Side-chain substitutions in a minibinder against a Yersinia DUF3168 protein

The target is a DUF3168 domain-containing protein from Yersinia.

Target sequence: MKRFDIKTTIVELLKLNGLIVRFPTAVSIQENTYTLFSGDMSESYSPVGMDKTKYYSELDIDFVVLAYDEQLCNTILTQVLNIIIQDSTYVVLSELNIKVTSISTSQGFSNSDRDSTDIAYAYGQTIKINYIEG

Starting binder sequence: DDDDYSVRRLGGFFLFRVRNPKNPGEIIYFVLPASRFSSSSEVLAFLRENLDEYLPDDASDDMIRQVREILRRQ

Structure prediction before any mutation:
């Protein structure tokens, strides 16, 4: 199973492109900055062809960003997507002996942790990576 | 009450947010992977038993007291 290697590669690409990415923990929210978490994965597999030597896989990687500024949350999530969909990401992932067929996001994943008395935002998105392993 | 804290699921995360009642600009989020828990109640029970491992180093004494009181009531 390649899912951990794929997630590690994605997180490193985000870091190389200037994002600070953390694993789930507790944080005090800070002014004029963000905290971006990489979290759970889920994955499904189906064999490709009759010989069962290749698998079509769907890997979902969840991200959440916390900030006092809603536009900063949107900017960070947009940057995550833009970094991951670059052609160079496909090349780097191919070194794991996989072929990425598509990368997408759930742009409708917009639950805010804000109410009328709250001044902080928590925005999430799921990045979906479809690939063939074999 | 709801203004002092919340626990909710957002995608693959549970988010437990606590606001300092004496300094509303101080907010702590406890961010946990949803794969480890079936409910908000399980998240709070886990944090009650493991809080010291999760408290931010820069949390104020008032915030630490607030979090402990919230967890004690659960």
């Amino acid at each position: 199973m390649k899912r951990f290697d794929i997630k590690t590669t994605i997180v490193e690409l985000l870091k190389l492109n200037g994002l600070i990415v953390r694993f789930p923990t507790a944080v005090s929210i800070q002014e004029n900055t963000y905290t971006l978490f990489s979290g759970d994965m889920s994955e499904s597999y189906s064999p490709v062809g009759m010989d069962k030597t290749k698998y079509y896989s769907e890997l979902d990687i969840d991200f959440v960003v916390l900030a006092y500024d809603e536009q900063l949350c949107n900017t960070i999530l947009t940057q995550v997507l833009n970094i991951i969909i670059q052609d160079s990401t496909y090349v780097v992932l191919s070194e794991l002996n996989i072929k990425v067929t598509s990368i997408s996001t759930s742009q409708g994943f917009s639950n805010s942790d804000r109410d009328s008395t709250d001044i902080a935002y928590a925005y999430g998105q799921t990045i979906k990576i479809n690939y063939i392993e074999g | 009450d709801d203004d002092d804290y919340s626990v909710r699921r957002l995608g693959g995360f549970f988010l437990f947010r606590v606001r300092n009642p004496k300094n509303p600009g101080e907010i702590i989020y406890f961010v946990l992977p949803a794969s480890r828990f079936s409910s908000s109640s399980e998240v709070l029970a886990f944090l009650r038993e493991n809080l010291d491992e999760y408290l931010p180093d820069d949390a104020s004494d008032d915030m630490i007291r607030q979090v402990r009181e919230i967890l004690r009531r659960q």

All structures and binding effects here are computed, and confirming them would take experiments.

1. The P33Y variant is predicted to gain affinity. In the binder's third strand, Pro33 rests only against target Pro24. Tyrosine keeps that contact and extends to target Gly39 and Asp40, so its broad ring probably covers surface that proline cannot reach. This becomes the working design.

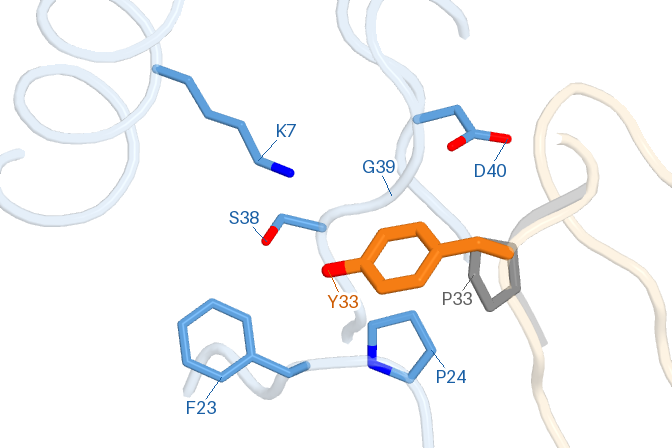
P33Y near target Pro24, Gly39 and Asp40, with the old side chain gray, the new one orange and target residues blue. Each close-up shows one of several predicted models, with close polar atoms joined by dashes; the text goes by what most predictions agree on, which may be fewer bonds.

2. With D3F and Y33P applied, predicted binding is reduced. Binder loop residue Asp3 sits near the similarly charged target Asp115, and phenylalanine removes that pairing without finding a stable partner. Binder Pro33 gives up target Gly39 and Asp40. Undoing round 1 is the likeliest cost, and Tyr33 stays.

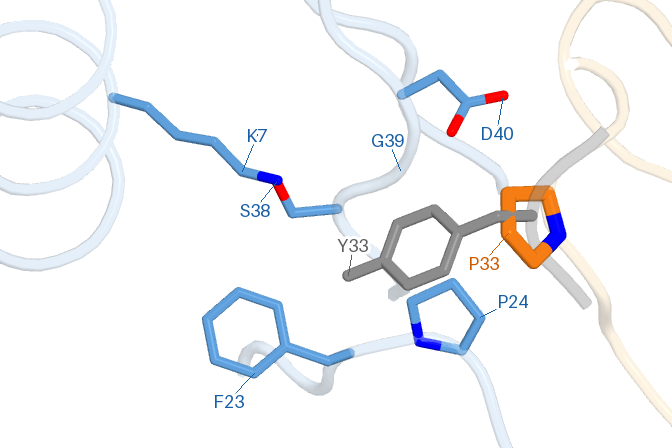
Y33P beside target Pro24, Gly39 and Asp40.

3. The D3S and S35Y variant is modelled as binding less tightly than the working design. Binder Ser3 only grazes target Asp115. In the loop after the third strand, binder Tyr35 leans on target Asp40 but loses serine's hydrogen bonds to it, and binder Ala34 loses its backbone bond too. Packing seems a poor exchange for those bonds, and neither substitution is kept.

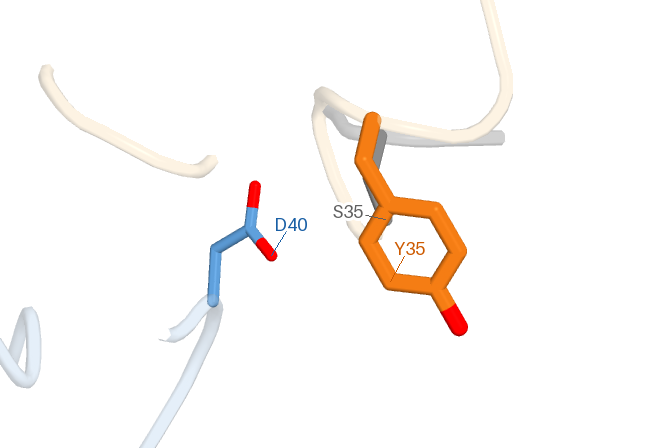
S35Y beside target Asp40.

4. Assessing D2P, Y29F, V31A and Y33A suggests far poorer binding. No reliable pose emerges, so only the old contacts can guide us. Binder Asp2 has no stable partner, but Tyr29 hydrogen-bonds to target Asn111, and binder Val31 sits against target Pro24 and Phe37. Removing the Tyr29 hydroxyl while shrinking Val31 and Tyr33 plausibly strips much of the third strand's grip. The set is dropped.

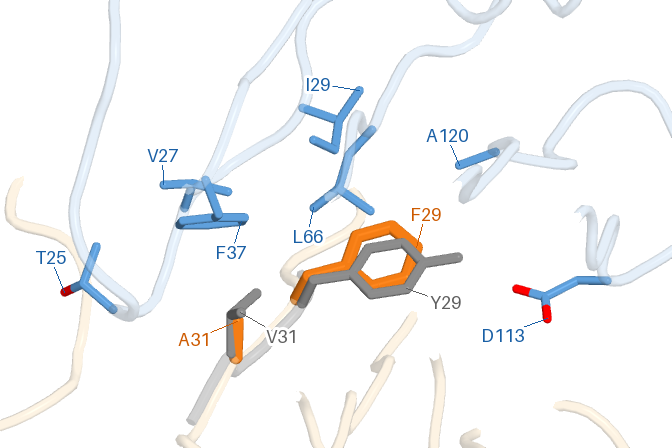
Y29F and V31A among target Thr25, Val27, Ile29, Phe37 and Leu66.

5. If I had to sum up the prediction for D2S, F13L, I27T and L32I, it'd be far worse. In the binder's second strand, Leu13 retains target Phe37, Gly39 and Val64 but loses phenylalanine's reach to Pro24, Ser38, Asp62 and Phe63. In the third, binder Thr27 touches target Ile119 instead of pairing backbones with Ile29. Binder positions 2 and 32 hardly engage either way, so I suspect the other two. None is kept.

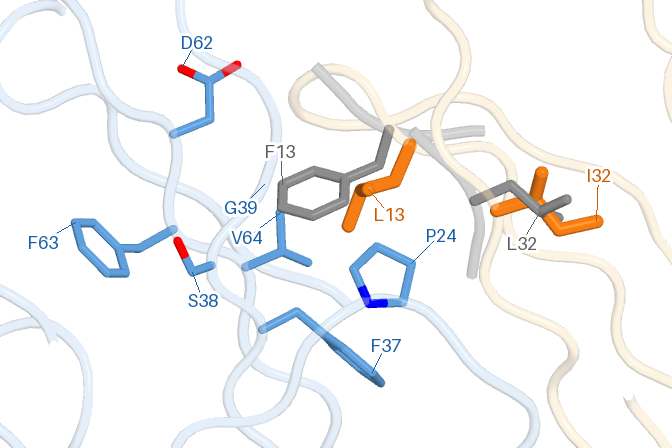
F13L and L32I with target Pro24, Phe37, Gly39 and Val64.

6. Given D3L and R17K, the variant is expected to roughly equal the working design. On the binder's second strand, Lys17 preserves arginine's salt bridge to target Asp118, though not its packing, suggesting that charge matters most here. Binder Leu3 merely brushes target Asp115 and Thr117. The working design stands.

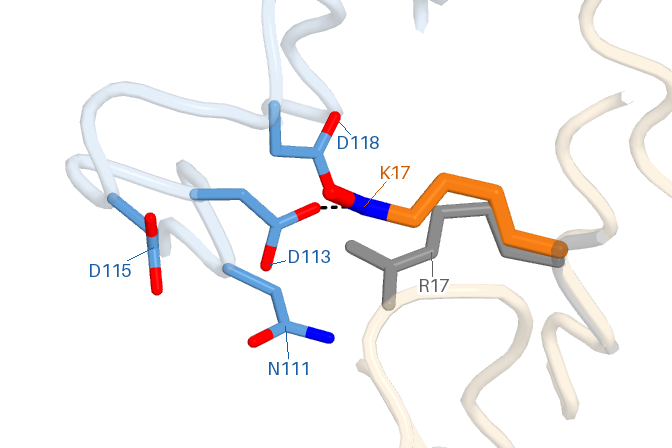
R17K near target Asp113, Asp115 and Asp118.

7. The G11P variant is predicted to lose a great deal of affinity. Proline, in the loop between the binder's first two strands, settles against target Phe109, which glycine only skims. However, binder Gly12 and Gly25 lose their backbone hydrogen bonds to target Asp62 and Tyr68, respectively. Proline's restricted backbone may shift how this design sits, and Gly11 stays.

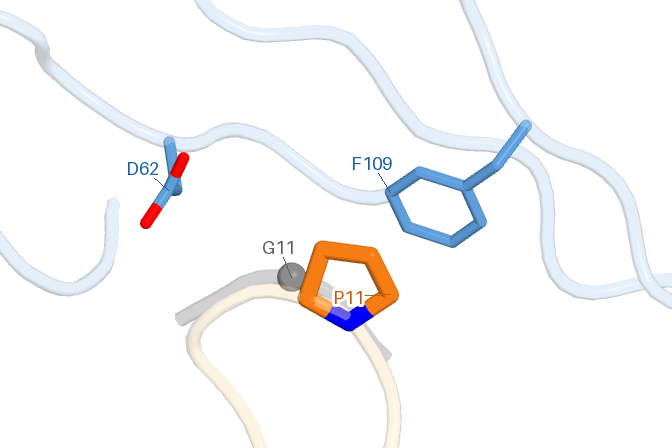
G11P beside target Asp62 and Phe109.

8. With G25K and I28V applied, predicted binding is about maintained. Binder loop position 25 keeps its backbone hydrogen bond to target Tyr68, and binder Val28 lies against target Ser28 just as isoleucine does. The contacts change little, and neither substitution is adopted.

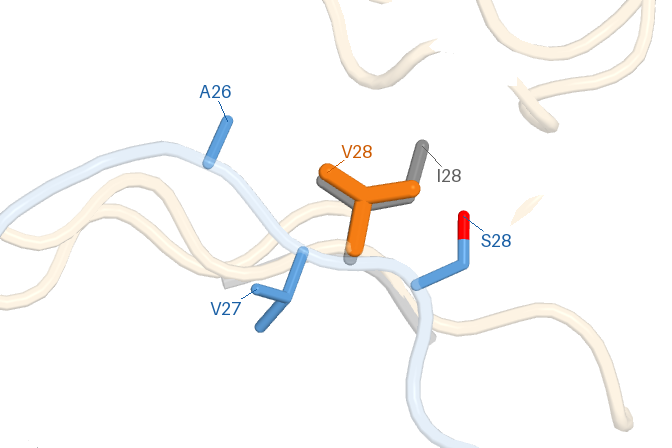
I28V beside target Ala26, Val27 and Ser28.

9. The R8V and G25R variant is modelled as binding more tightly than the working design. In the binder's first strand, Val8 surrenders arginine's salt bridge to target Asp113 and hydrogen bond to Ser112. Binder Arg25 keeps the backbone bond to target Tyr68, while adding a salt bridge to Glu31 and packing against Ile119. Those additions probably outweigh the losses, though neither substitution is tested alone. Both carry forward.

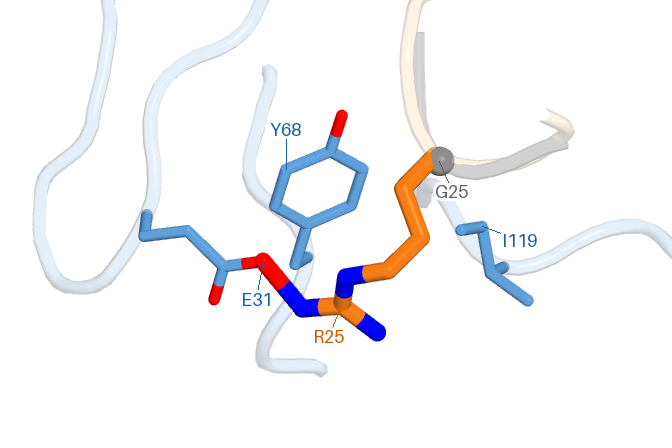
G25R with target Glu31, Tyr68 and Ile119.

10. Modelling G11P, I28V, R36E and Y54E suggests better binding. Binder Pro11 again meets target Phe109, while binder Leu10 lets go of it, and binder Val28 stays on target Ser28. Binder loop position 36 and helix position 54 make little or no contact before or after. Elsewhere, binder Ile27 and Tyr29 gain packing against target Ala120 and Ala122, respectively. The contrast with round 7 suggests that proline's effect depends on the surrounding sequence, but the contacts don't identify the cause. All four join the working design.

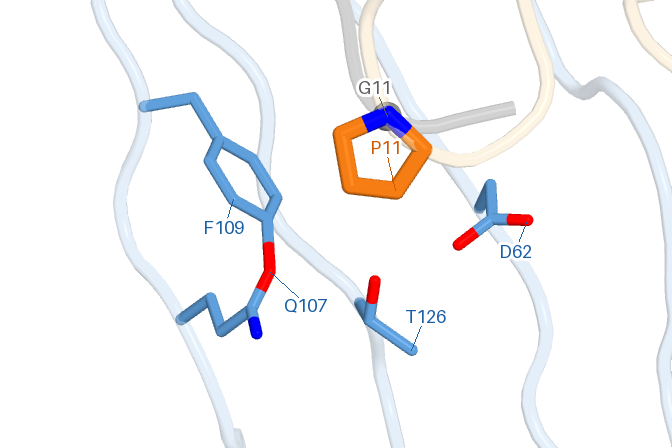
G11P with target Asp62, Gln107, Phe109 and Thr126.

11. In short, the prediction for A34L is far worse. Binder Ala34 hydrogen-bonds to target Asp40 through its backbone, and the leucine variant cannot be placed with confidence. Leucine has the same backbone groups, so its bulk may simply not fit this loop against the target. Alanine stays.

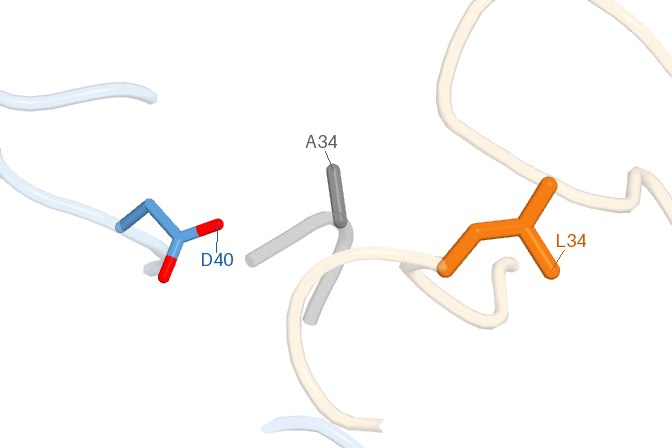
A34L near target Asp40, with the variant overlaid on the earlier design's pose.

12. Given I27V and Y33P, the variant is expected to fall far short of the working design. Binder Ile27 pairs backbones with target Ile29 and nestles against Ile29, Tyr68 and Ala120, whereas the shorter valine makes only glancing contacts. Binder Pro33 again forfeits target Gly39 and Asp40. Both ends of the third strand seem to loosen, and the pair is dropped.

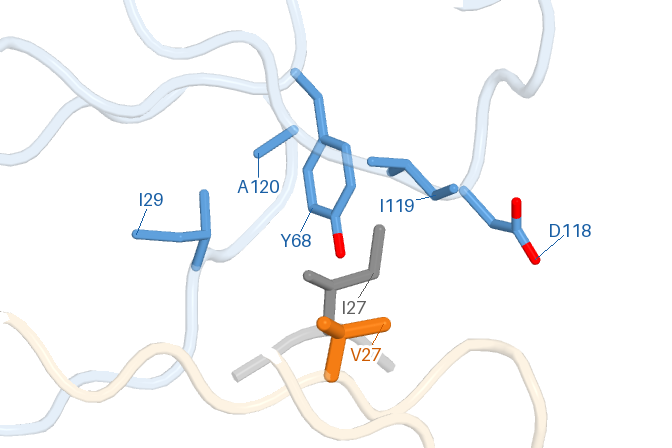
I27V among target Ile29, Tyr68 and Ala120.

13. The F13W variant suffers a large loss of predicted affinity. Binder Trp13 reaches target Phe109 but leaves Pro24 and Ser38. Farther away, binder Ile27 loses its backbone pairing and packing with target Ile29, and binder Arg25 its bond to target Tyr68. The larger ring may lever the binder out of position, so Phe13 stays.

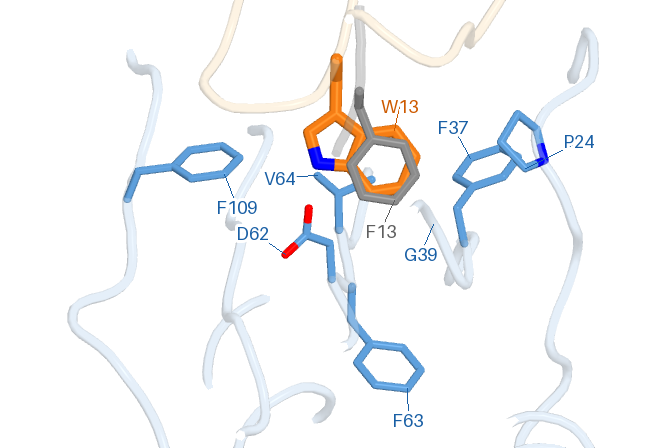
F13W among target Pro24, Phe37, Val64 and Phe109.

14. With E26Y and V28Y applied, binding is expected to be reduced. Binder loop position 26 still only grazes target Tyr68, and binder Tyr28 still rests on target Ser28. However, binder Asp58 loses its hydrogen bond to that serine, and binder Pro56 comes off target Val27. A ring at position 28 may crowd their loop. Neither substitution is kept.

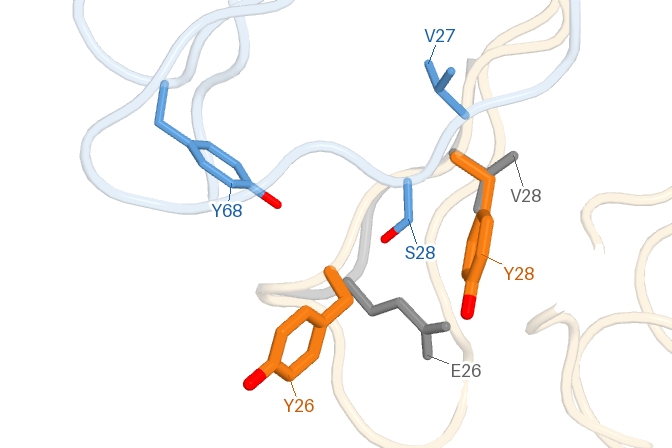
V28Y and E26Y near target Val27, Ser28 and Tyr68.

15. The R25K and A59S variant is modelled as binding far less tightly than the working design. Binder Lys25 holds neither the salt bridge to target Glu31 nor the backbone bond to Tyr68, and binder Ile27 loses packing too. Binder loop position 59 gives up only a faint touch on target Ser28. Together with round 8, this hints that lysine cannot replace arginine's longer, forked side chain here, although A59S may contribute. Both are discarded.

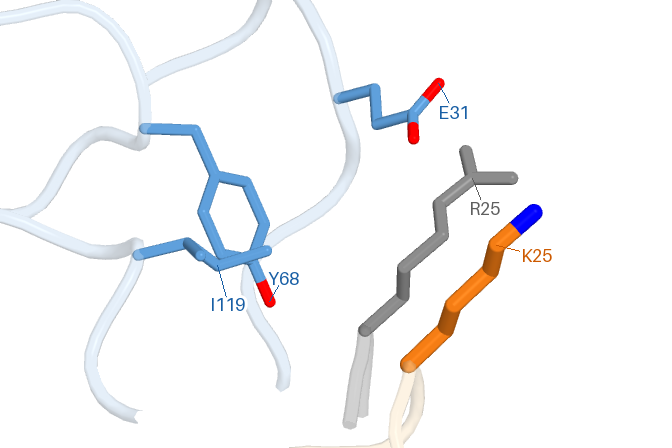
R25K with target Glu31, Tyr68 and Ile119.

16. Modelling I27W, A34E, E54P and P56A suggests far poorer binding, with no dependable pose. Tryptophan may overfill binder Ile27's site, glutamate brings negative charge near target Asp40, proline can disrupt the binder's helix, and alanine replaces a ring resting on target Ala26 and Val27. These possibilities cannot be separated, and the working design stands.

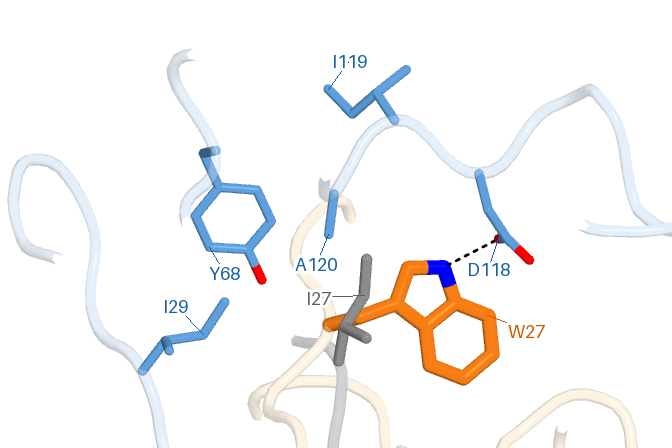
I27W among target Ile29, Tyr68 and Ala120.

The best design overall comes from round 10. It carries R8V, G11P, G25R, I28V, P33Y, R36E and Y54E, and is predicted to bind far better than the start, with a confidently modelled interface.

Final binder sequence: DDDDYSVVRLPGFFLFRVRNPKNPREIVYFVLYASEFSSSSEVLAFLRENLDEELPDDASDDMIRQVREILRRQ

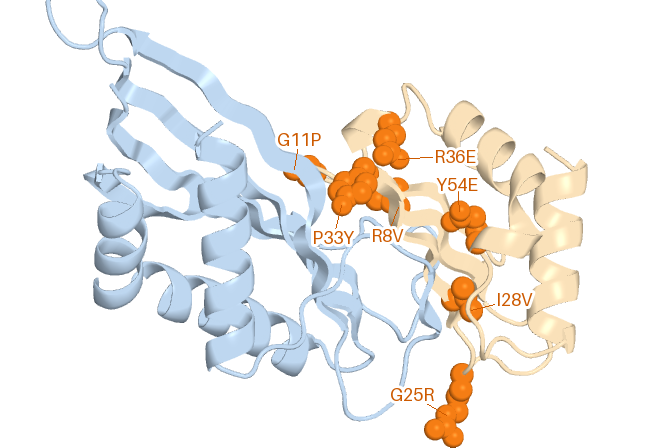
The final complex, with the target pale blue, the binder pale orange and side chains that differ from the start as orange spheres.

The predictions favor a binder whose third strand pairs backbones with the target, matching binder Ile27, Tyr29 and Val31 to target Ile29, Val27 and Thr25 while their side chains supply hydrophobic packing. They also favor tyrosine at binder position 33 and phenylalanine at 13, both against target Pro24.

Around that core, the favored arrangement has binder Arg25 facing target Glu31, a positive charge at binder position 17 facing target Asp118, and the binder's small Ala34 and Ser35 hydrogen-bonding to target Asp40. Binder Pro11 appears acceptable only in a suitable sequence context. On this evidence, avoid resizing binder positions 13 and 27, trimming the third strand's contact residues, or adding bulk at 34 and probably at 28 and 35.